Side-chain replacements in a minibinder against ribonuclease P protein

The target is the ribonuclease P protein component from Actinomycetes.

Target sequence: MLPTRHRMTKSSEFRQTVKRGVRTTHADLVIHLRRGCPDSACEQVEGPKVGLIVGKSVGGAVVRHRVSRRLRHAAAELLPKLEPVDRMVIRALPSSSTALSASLRQQLRDGIDRSARRQEPAAERQR

Starting binder sequence: SEEAYAEAYAIAVARQLAREDGRYRYKFEFLSFNPKTRTVEVLIFYLDENGNVIFVKFRVIPLPPQ

Predicted complex (target, then binder):
């Protein structure tokens, strides 16, 4: 379960993460990851923050709560891959309601890994 | 510019949608405009009395026909 201290509650963090983060699109999720200091300075004592967007297109209230719980569980397992300055927003697509928990976790892992590579300095990404 | 028009139009639509949900303080954010599909992505934040996000809606808003 994702600890409360790692849950994103500020609209400014949601906005900056979605607008300025690296977007990766997956079968059941869209993932935004911003690796850098938030506007409120580099306060690394709180650690990474994760926010969810699980709208009515996913299903009714019971379905949305289940999807949210599964995504928070997956995010908690993947916290070691995040840096204290990371801000991540996970948007559930309608198909997430029928996806396996293992698939959601793998999509999230892949999104974090792909985003980290894209945020490396350009000279270091030369291949 | 078409992007400026698109932003203004989409925010107006989002405000109307938030009013129909009607019980919260809310805030809007323009994300992007796609000129090929003529659609705008927006966030609608629903806030508690302290300004904390309770939940977020993501909407894709089509522009009117040309």
């Amino acid at each position: 379960m994702l600890p409360t201290r790692h849950r994103m509650t500020k609209s400014s963090e949601f906005r900056q993460t979605v607008k300025r983060g690296v977007r990766t699109t997956h079968a059941d999720l869209v993932i935004h990851l911003r690796r850098g200091c938030p506007d409120s300075a580099c306060e690394q004592v709180e650690g990474p923050k994760v926010g969810l967007i699980v709208g009515k297109s996913v299903g009714g209230a019971v379905v949305r709560h289940r999807v949210s719980r599964r995504l928070r569980h997956a995010a908690a397992e993947l916290l070691p891959k995040l840096e204290p300055v990371d801000r991540m927003v996970i948007r559930a697509l309608p198909s997430s309601s029928t996806a396996l928990s293992a698939s959601l976790r793998q999509q999230l892992r892949d999104g974090i890994d792909r985003s980290a590579r894209r945020q490396e300095p350009a000279a270091e990404r030369q291949r | 510019s078409e992007e400026a028009y698109a932003e203004a139009y989409a925010i107006a639509v989002a405000r109307q949608l938030a009013r129909e949900d009607g019980r919260y303080r809310y805030k809007f954010e323009f994300l992007s405009f796609n000129p090929k599909t003529r659609t705008v992505e927006v966030l609608i934040f629903y806030l508690d009395e302290n300004g904390n996000v309770i939940f977020v809606k993501f909407r894709v808003i089509p522009l009117p026909p040309q």

All structures and effects described here are computed predictions, and none has been confirmed by experiment.

The first variant changes the binder's glutamate 29 to arginine, leucine 47 to phenylalanine and phenylalanine 58 to isoleucine, and predicted affinity is lower. The binder cannot be placed reliably, so only the old contacts offer a clue. Glu29, on its first strand, forms salt bridges with target Arg15 and Lys19, which would probably repel an arginine, although the other replacements may contribute.

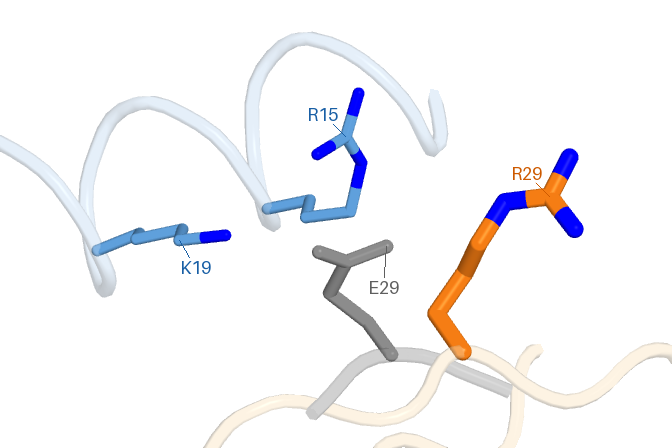
Glutamate 29 to arginine, with the old side chain gray, the new one orange, and target Arg15 and Lys19 blue. In every panel, a dashed line is a polar contact in that particular model; a bond that most other predictions lack is treated as absent in the text.

Changing glutamate 29 to alanine, glutamate 41 to serine and leucine 47 to tyrosine is predicted to weaken binding. Again the docking is uncertain. Alanine cannot make the salt bridges, a plausible cost, while the second-strand residues Glu41 and Leu47 have little contact to lose. The starting binder remains the parent sequence.

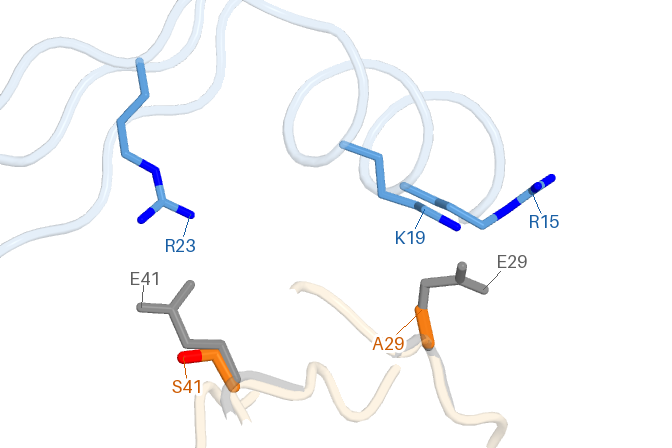
Glutamate 29 to alanine and glutamate 41 to serine, laid onto the parent's pose beside target Arg15, Lys19 and Arg23.

Asparagine 52 to leucine leaves predicted affinity about the same. In this binder loop, leucine rests against target Thr9, which asparagine only grazes. The added contact brings no evident benefit and is not kept.

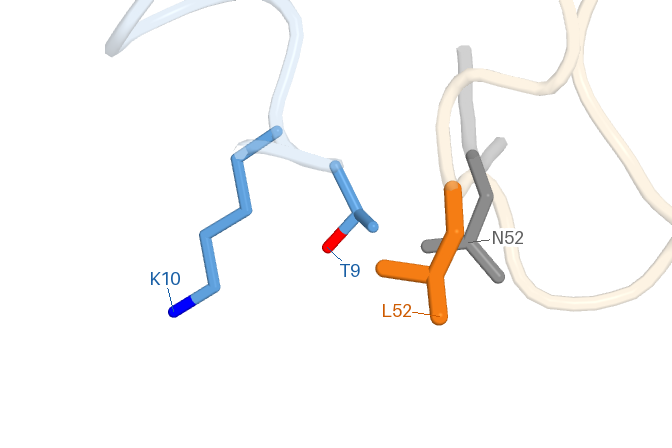
Asparagine 52 to leucine beside target Thr9 and Lys10.

Lysine 57 to aspartate is predicted to strengthen binding greatly. The lysine, on the binder's third strand, holds a positive charge close to target Lys56. Aspartate instead lies against target Gly55 and Lys56 and hydrogen bonds to the latter's backbone. Trading repulsion for a short, complementary side chain likely explains the gain, even though binder Val53 loses its backbone hydrogen bond with target Thr9. This variant becomes the parent sequence.

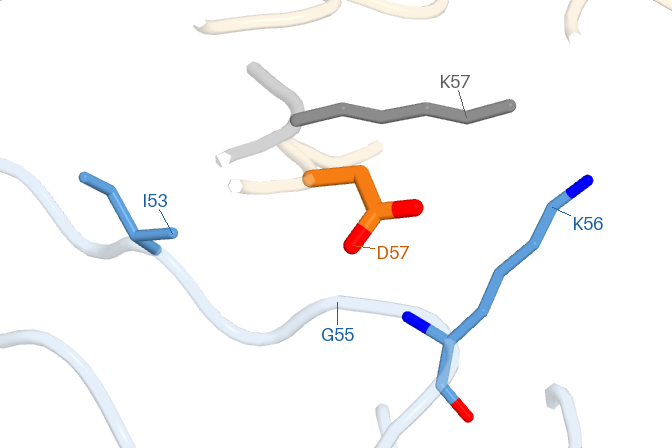
Lysine 57 to aspartate beside target Ile53, Gly55 and Lys56.

With glutamate 29 to glutamine, valine 42 to alanine and phenylalanine 55 to glutamate, predicted affinity is higher. On the third strand, Phe55 lies against target Lys56 and Arg64, whereas Glu55 forms a salt bridge with Arg64. Gln29 still touches target Arg15 but gives up the charge pair, position 42 makes no lasting contact, and binder Val53 regains its backbone bond. The new salt bridge is an attractive explanation, but it is not isolated. All three replacements enter the parent sequence.

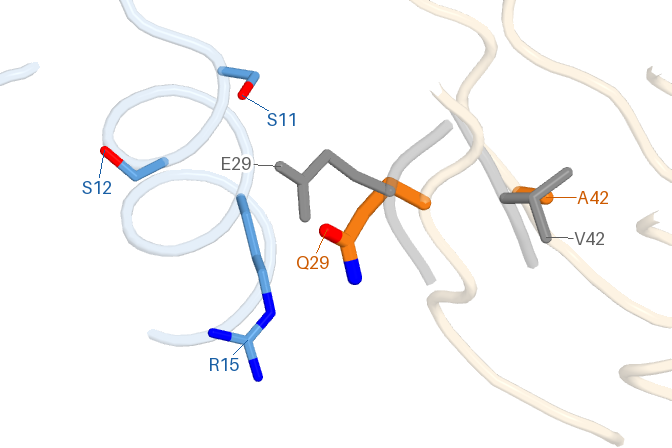
Glutamate 29 to glutamine and valine 42 to alanine, with target Ser11, Ser12 and Arg15.

Together, glutamine 29 to tyrosine, leucine 31 to tyrosine and phenylalanine 45 to threonine are predicted to destabilize the complex. Both tyrosines preserve the first strand's contacts with the target helix, and Tyr29 and Thr45 hydrogen bond to target Ser11. However, Thr45, on the second strand, does not reach target Phe14, and binder Asp57 loses its hold on the target loop. That more distant loss may outweigh the new bonds.

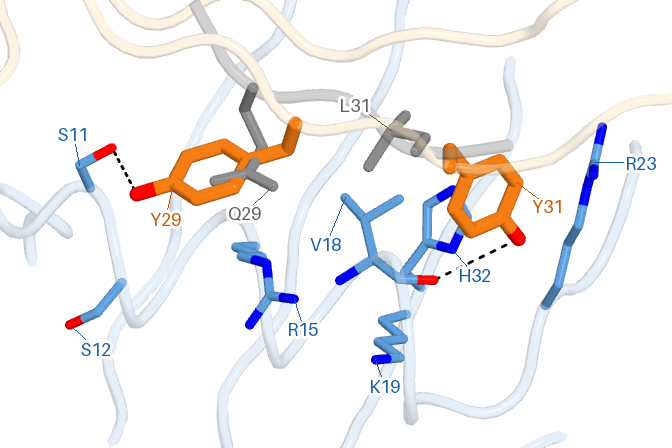
Leucine 31 to tyrosine and glutamine 29 to tyrosine near target Ser11, Arg15, Val18 and Lys19.

A variant combining aspartate 21 to tryptophan, valine 53 to leucine and phenylalanine 58 to tryptophan is predicted to impair binding. In the binder's helix, Trp21 touches target Lys56 but forfeits the salt bridge Asp21 makes there. Leu53 loses the backbone bond to target Thr9. Trp58, on the third strand, adds target Val18 and Ile53 to its contact with Arg91, so the lost polar interactions are the likelier cost.

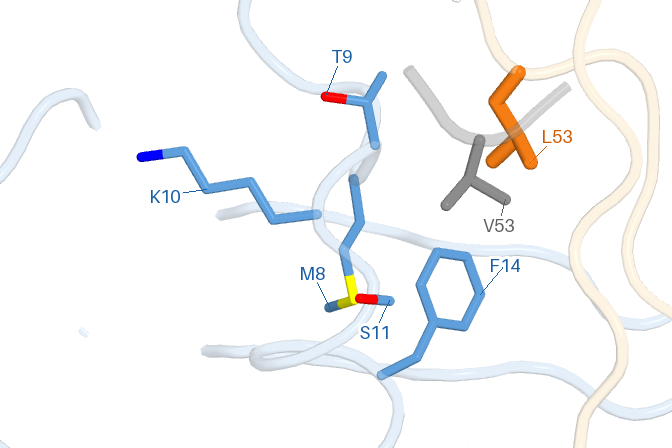
Valine 53 to leucine among target Met8, Thr9, Lys10, Ser11 and Phe14.

After glutamine 29 to tryptophan, phenylalanine 45 to leucine and valine 56 to isoleucine, predicted affinity is much lower. Trp29 reaches target Phe14 as Leu45 leaves it, and binder Leu31 comes away from target Val18 and Lys19. On the third strand, Ile56 meets target Phe14 and Ile53 just as valine does. These contacts do not single out a cause.

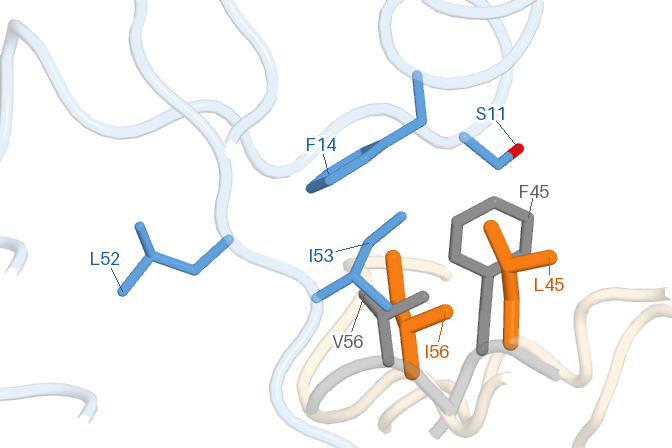
Valine 56 to isoleucine and phenylalanine 45 to leucine, with target Ser11, Phe14, Leu52 and Ile53.

Valine 56 to tyrosine is predicted to weaken binding sharply. The ring keeps contact with target Phe14 and Ile53 and extends to Leu52, but binder Lys27 loses a hydrogen bond to target Ser11, and binder Leu31 and Asn52 also lose contacts. The site probably has too little room, forcing the surrounding interface to shift.

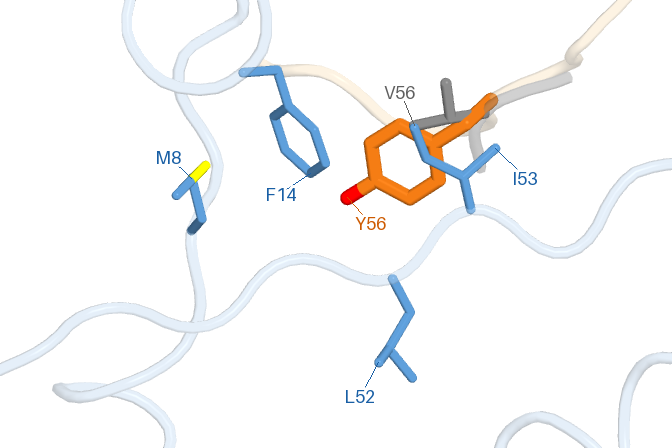
Valine 56 to tyrosine among target Met8, Phe14, Leu52 and Ile53.

Phenylalanine 45 to alanine makes little difference to predicted affinity, and the parent sequence stands. The ring's contacts with target Ser11 and Phe14 all but vanish, while binder Gln29 gains a hydrogen bond to Ser11 and the backbone of binder Phe30 gains one to target Arg15. The ring seems dispensable, perhaps because the neighboring strand compensates.

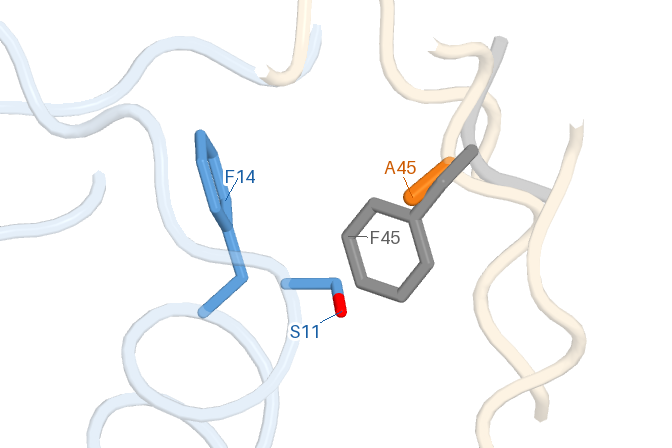
Phenylalanine 45 to alanine beside target Ser11 and Phe14.

Changing asparagine 52 to threonine, valine 53 to glutamine and aspartate 57 to glutamate is predicted to destabilize the complex severely. Both binder loop residues leave target Thr9, breaking the backbone hydrogen bond, and Gln53 touches only target Phe14. Glu57 retains the aspartate's contacts, so suspicion falls on the loop, where a flexible polar side chain replaces a compact hydrophobic one.

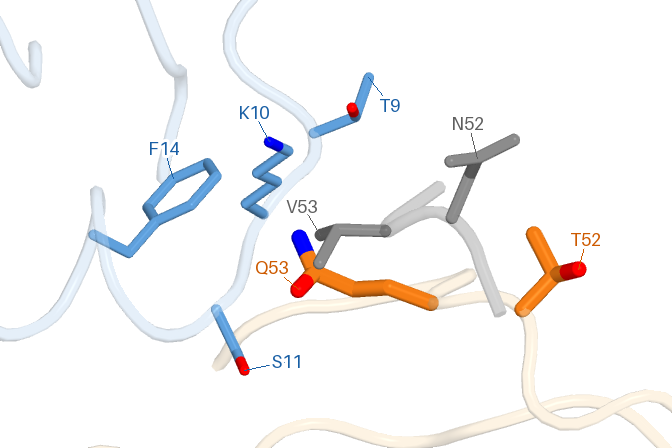
Valine 53 to glutamine and asparagine 52 to threonine, with target Thr9, Lys10, Ser11 and Phe14.

With aspartate 21 to tyrosine, predicted affinity is essentially unchanged. The salt bridge to target Lys56 gives way to packing against that lysine and a hydrogen bond to target Arg64. It appears to be an even trade, and the parent sequence keeps Asp21.

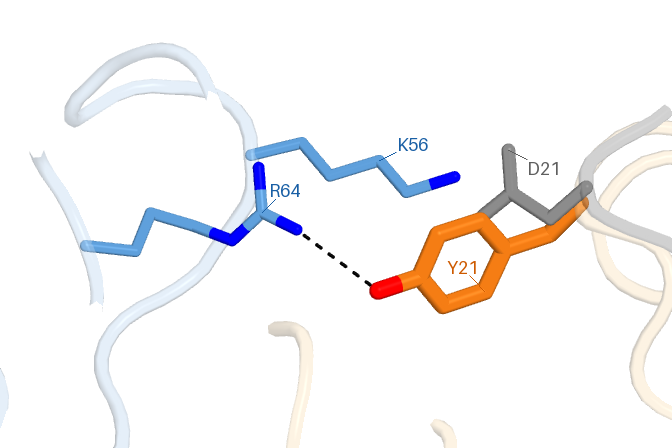
Aspartate 21 to tyrosine beside target Lys56 and Arg64.

Arginine 25 to glutamate, glutamate 55 to leucine and valine 56 to isoleucine are jointly predicted to impair binding. Loop position 25 has no lasting target contact either way, and Ile56 keeps valine's partners. Leu55 lies against target Gly55, Lys56 and Arg64 but cannot pair with the arginine's charge. That loss or the added bulk at 56 could be responsible.

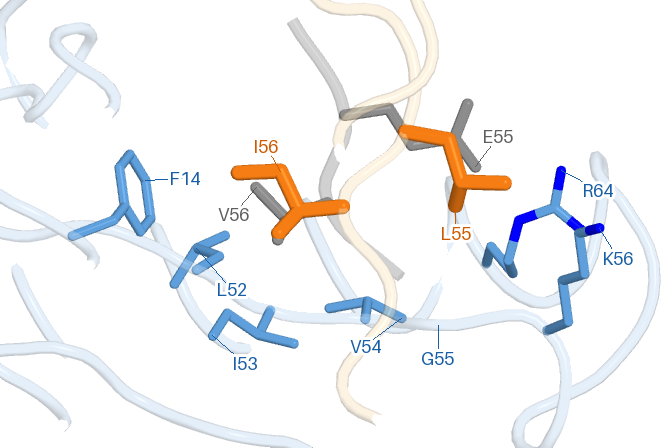
Valine 56 to isoleucine and glutamate 55 to leucine near target Phe14, Ile53, Gly55, Lys56 and Arg64.

For aspartate 21 to leucine, valine 53 to methionine and valine 56 to lysine, predicted affinity is far lower. No dependable arrangement of the complex emerges. Judging from the parent, lysine would push a charge against the target's hydrophobic Phe14 and Ile53, and leucine would remove the salt bridge to target Lys56.

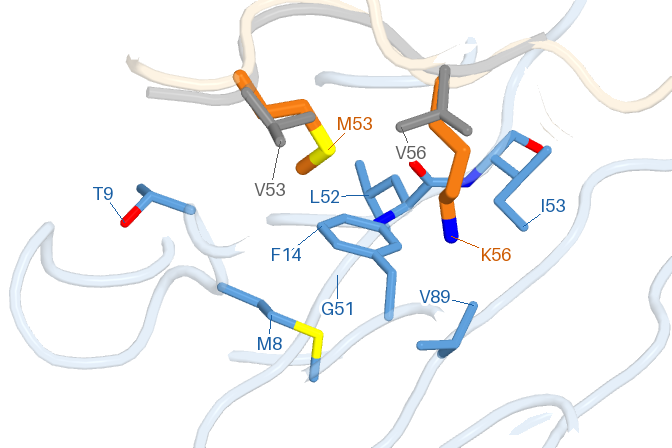
Valine 56 to lysine and valine 53 to methionine, laid onto the parent's pose near target Thr9, Phe14, Leu52 and Ile53.

Combining valine 13 to phenylalanine, aspartate 57 to glycine and phenylalanine 58 to alanine is predicted to weaken binding greatly. Position 13, in the binder's helix, stays out of the interface. Gly57 loses the contact with target Gly55 and the bond to the Lys56 backbone, while Ala58 still touches target Arg91. Stripping these adjacent side chains probably loosens the third strand's grip, and glycine also favors strands poorly.

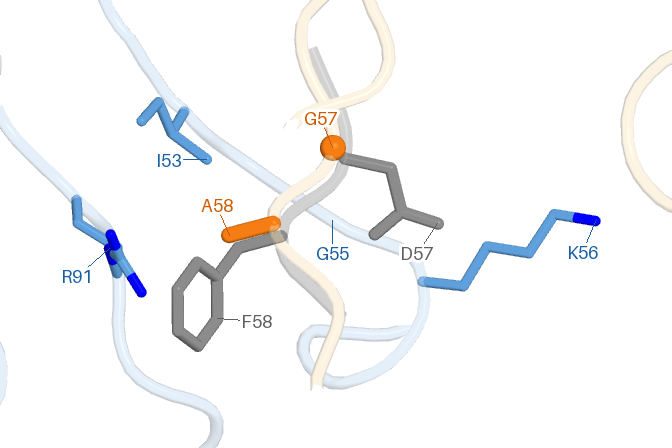
Aspartate 57 to glycine and phenylalanine 58 to alanine, with target Ile53, Gly55, Lys56 and Arg91.

Valine 56 to isoleucine, on its own, is predicted to impair binding severely. The side chain still meets target Phe14 and Ile53, but binder Asn52 and Val53 separate from target Thr9, losing the backbone bond. Even an extra methylene seems too much for this site. This replacement may also account for the losses in the earlier variants carrying it, though their size depends on the accompanying changes.

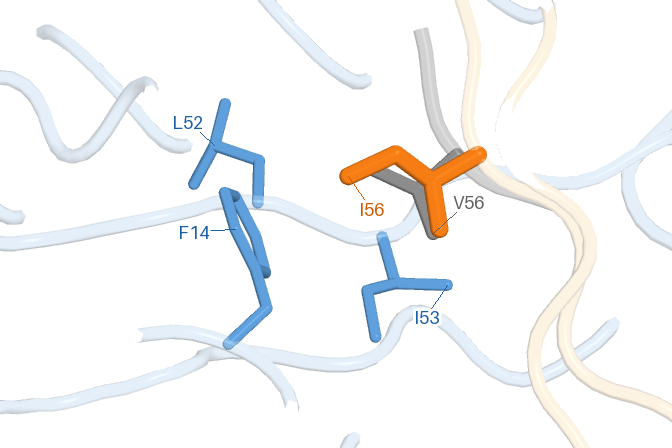
Valine 56 to isoleucine beside target Phe14, Leu52 and Ile53.

Glutamine 29 to glutamate, phenylalanine 45 to alanine and phenylalanine 58 to tryptophan together are predicted to improve binding. Glu29 restores the salt bridge with target Arg15 and hydrogen bonds to target Ser11 and the Ser12 backbone. Ala45 only brushes that Ser11, while Trp58 spreads from target Arg91 onto Val18 and Ile53. Since Ala45 alone is neutral, the charge pair and larger ring are plausible contributors, though neither is isolated and Trp58 also occurs in a variant with lower predicted affinity. All three are kept.

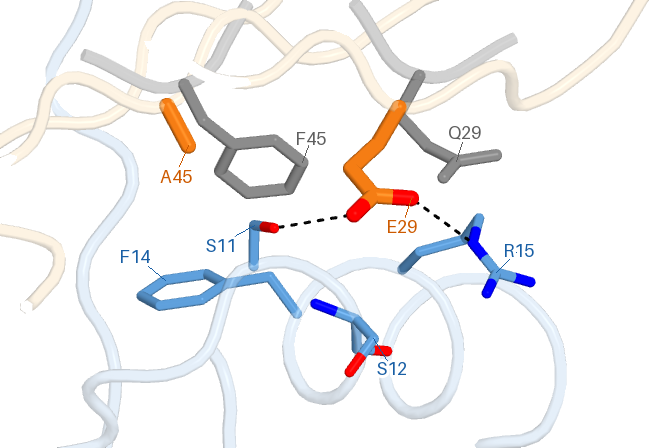
Glutamine 29 to glutamate and phenylalanine 45 to alanine, with target Ser11, Ser12, Phe14 and Arg15.

This variant is the best of the series, with predicted affinity far higher than the start's. It differs by Ala42, Ala45, Glu55, Asp57 and Trp58, position 29 having returned to glutamate.

Final binder sequence: SEEAYAEAYAIAVARQLAREDGRYRYKFEFLSFNPKTRTVEALIAYLDENGNVIEVDWRVIPLPPQ

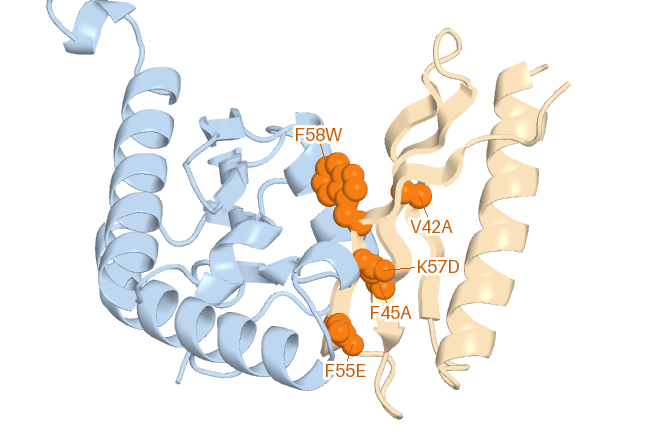
The final complex, with the target pale blue, the binder pale orange and side chains that differ from the start as orange spheres.

The predictions favor a binder that surrounds a close-fitting hydrophobic center with acidic side chains facing this basic surface. The clearest case is Asp57 beside target Lys56. Glu55 and Glu29, paired with target Arg64 and Arg15 respectively, are supported only in combinations, and position 21 accepts aspartate or tyrosine. In the center, the models prefer a small valine at 56 against target Phe14 and Ile53, with binder Val53 holding its backbone against target Thr9. The best design also has Leu31 on the target helix and a large aromatic at 58, while position 45 needs no ring. The changes to avoid, on these predictions, are positive charge at 57 and probably at 29, larger side chains at 56, and combinations that lengthen the side chain at 53 or strip those at 57 and 58.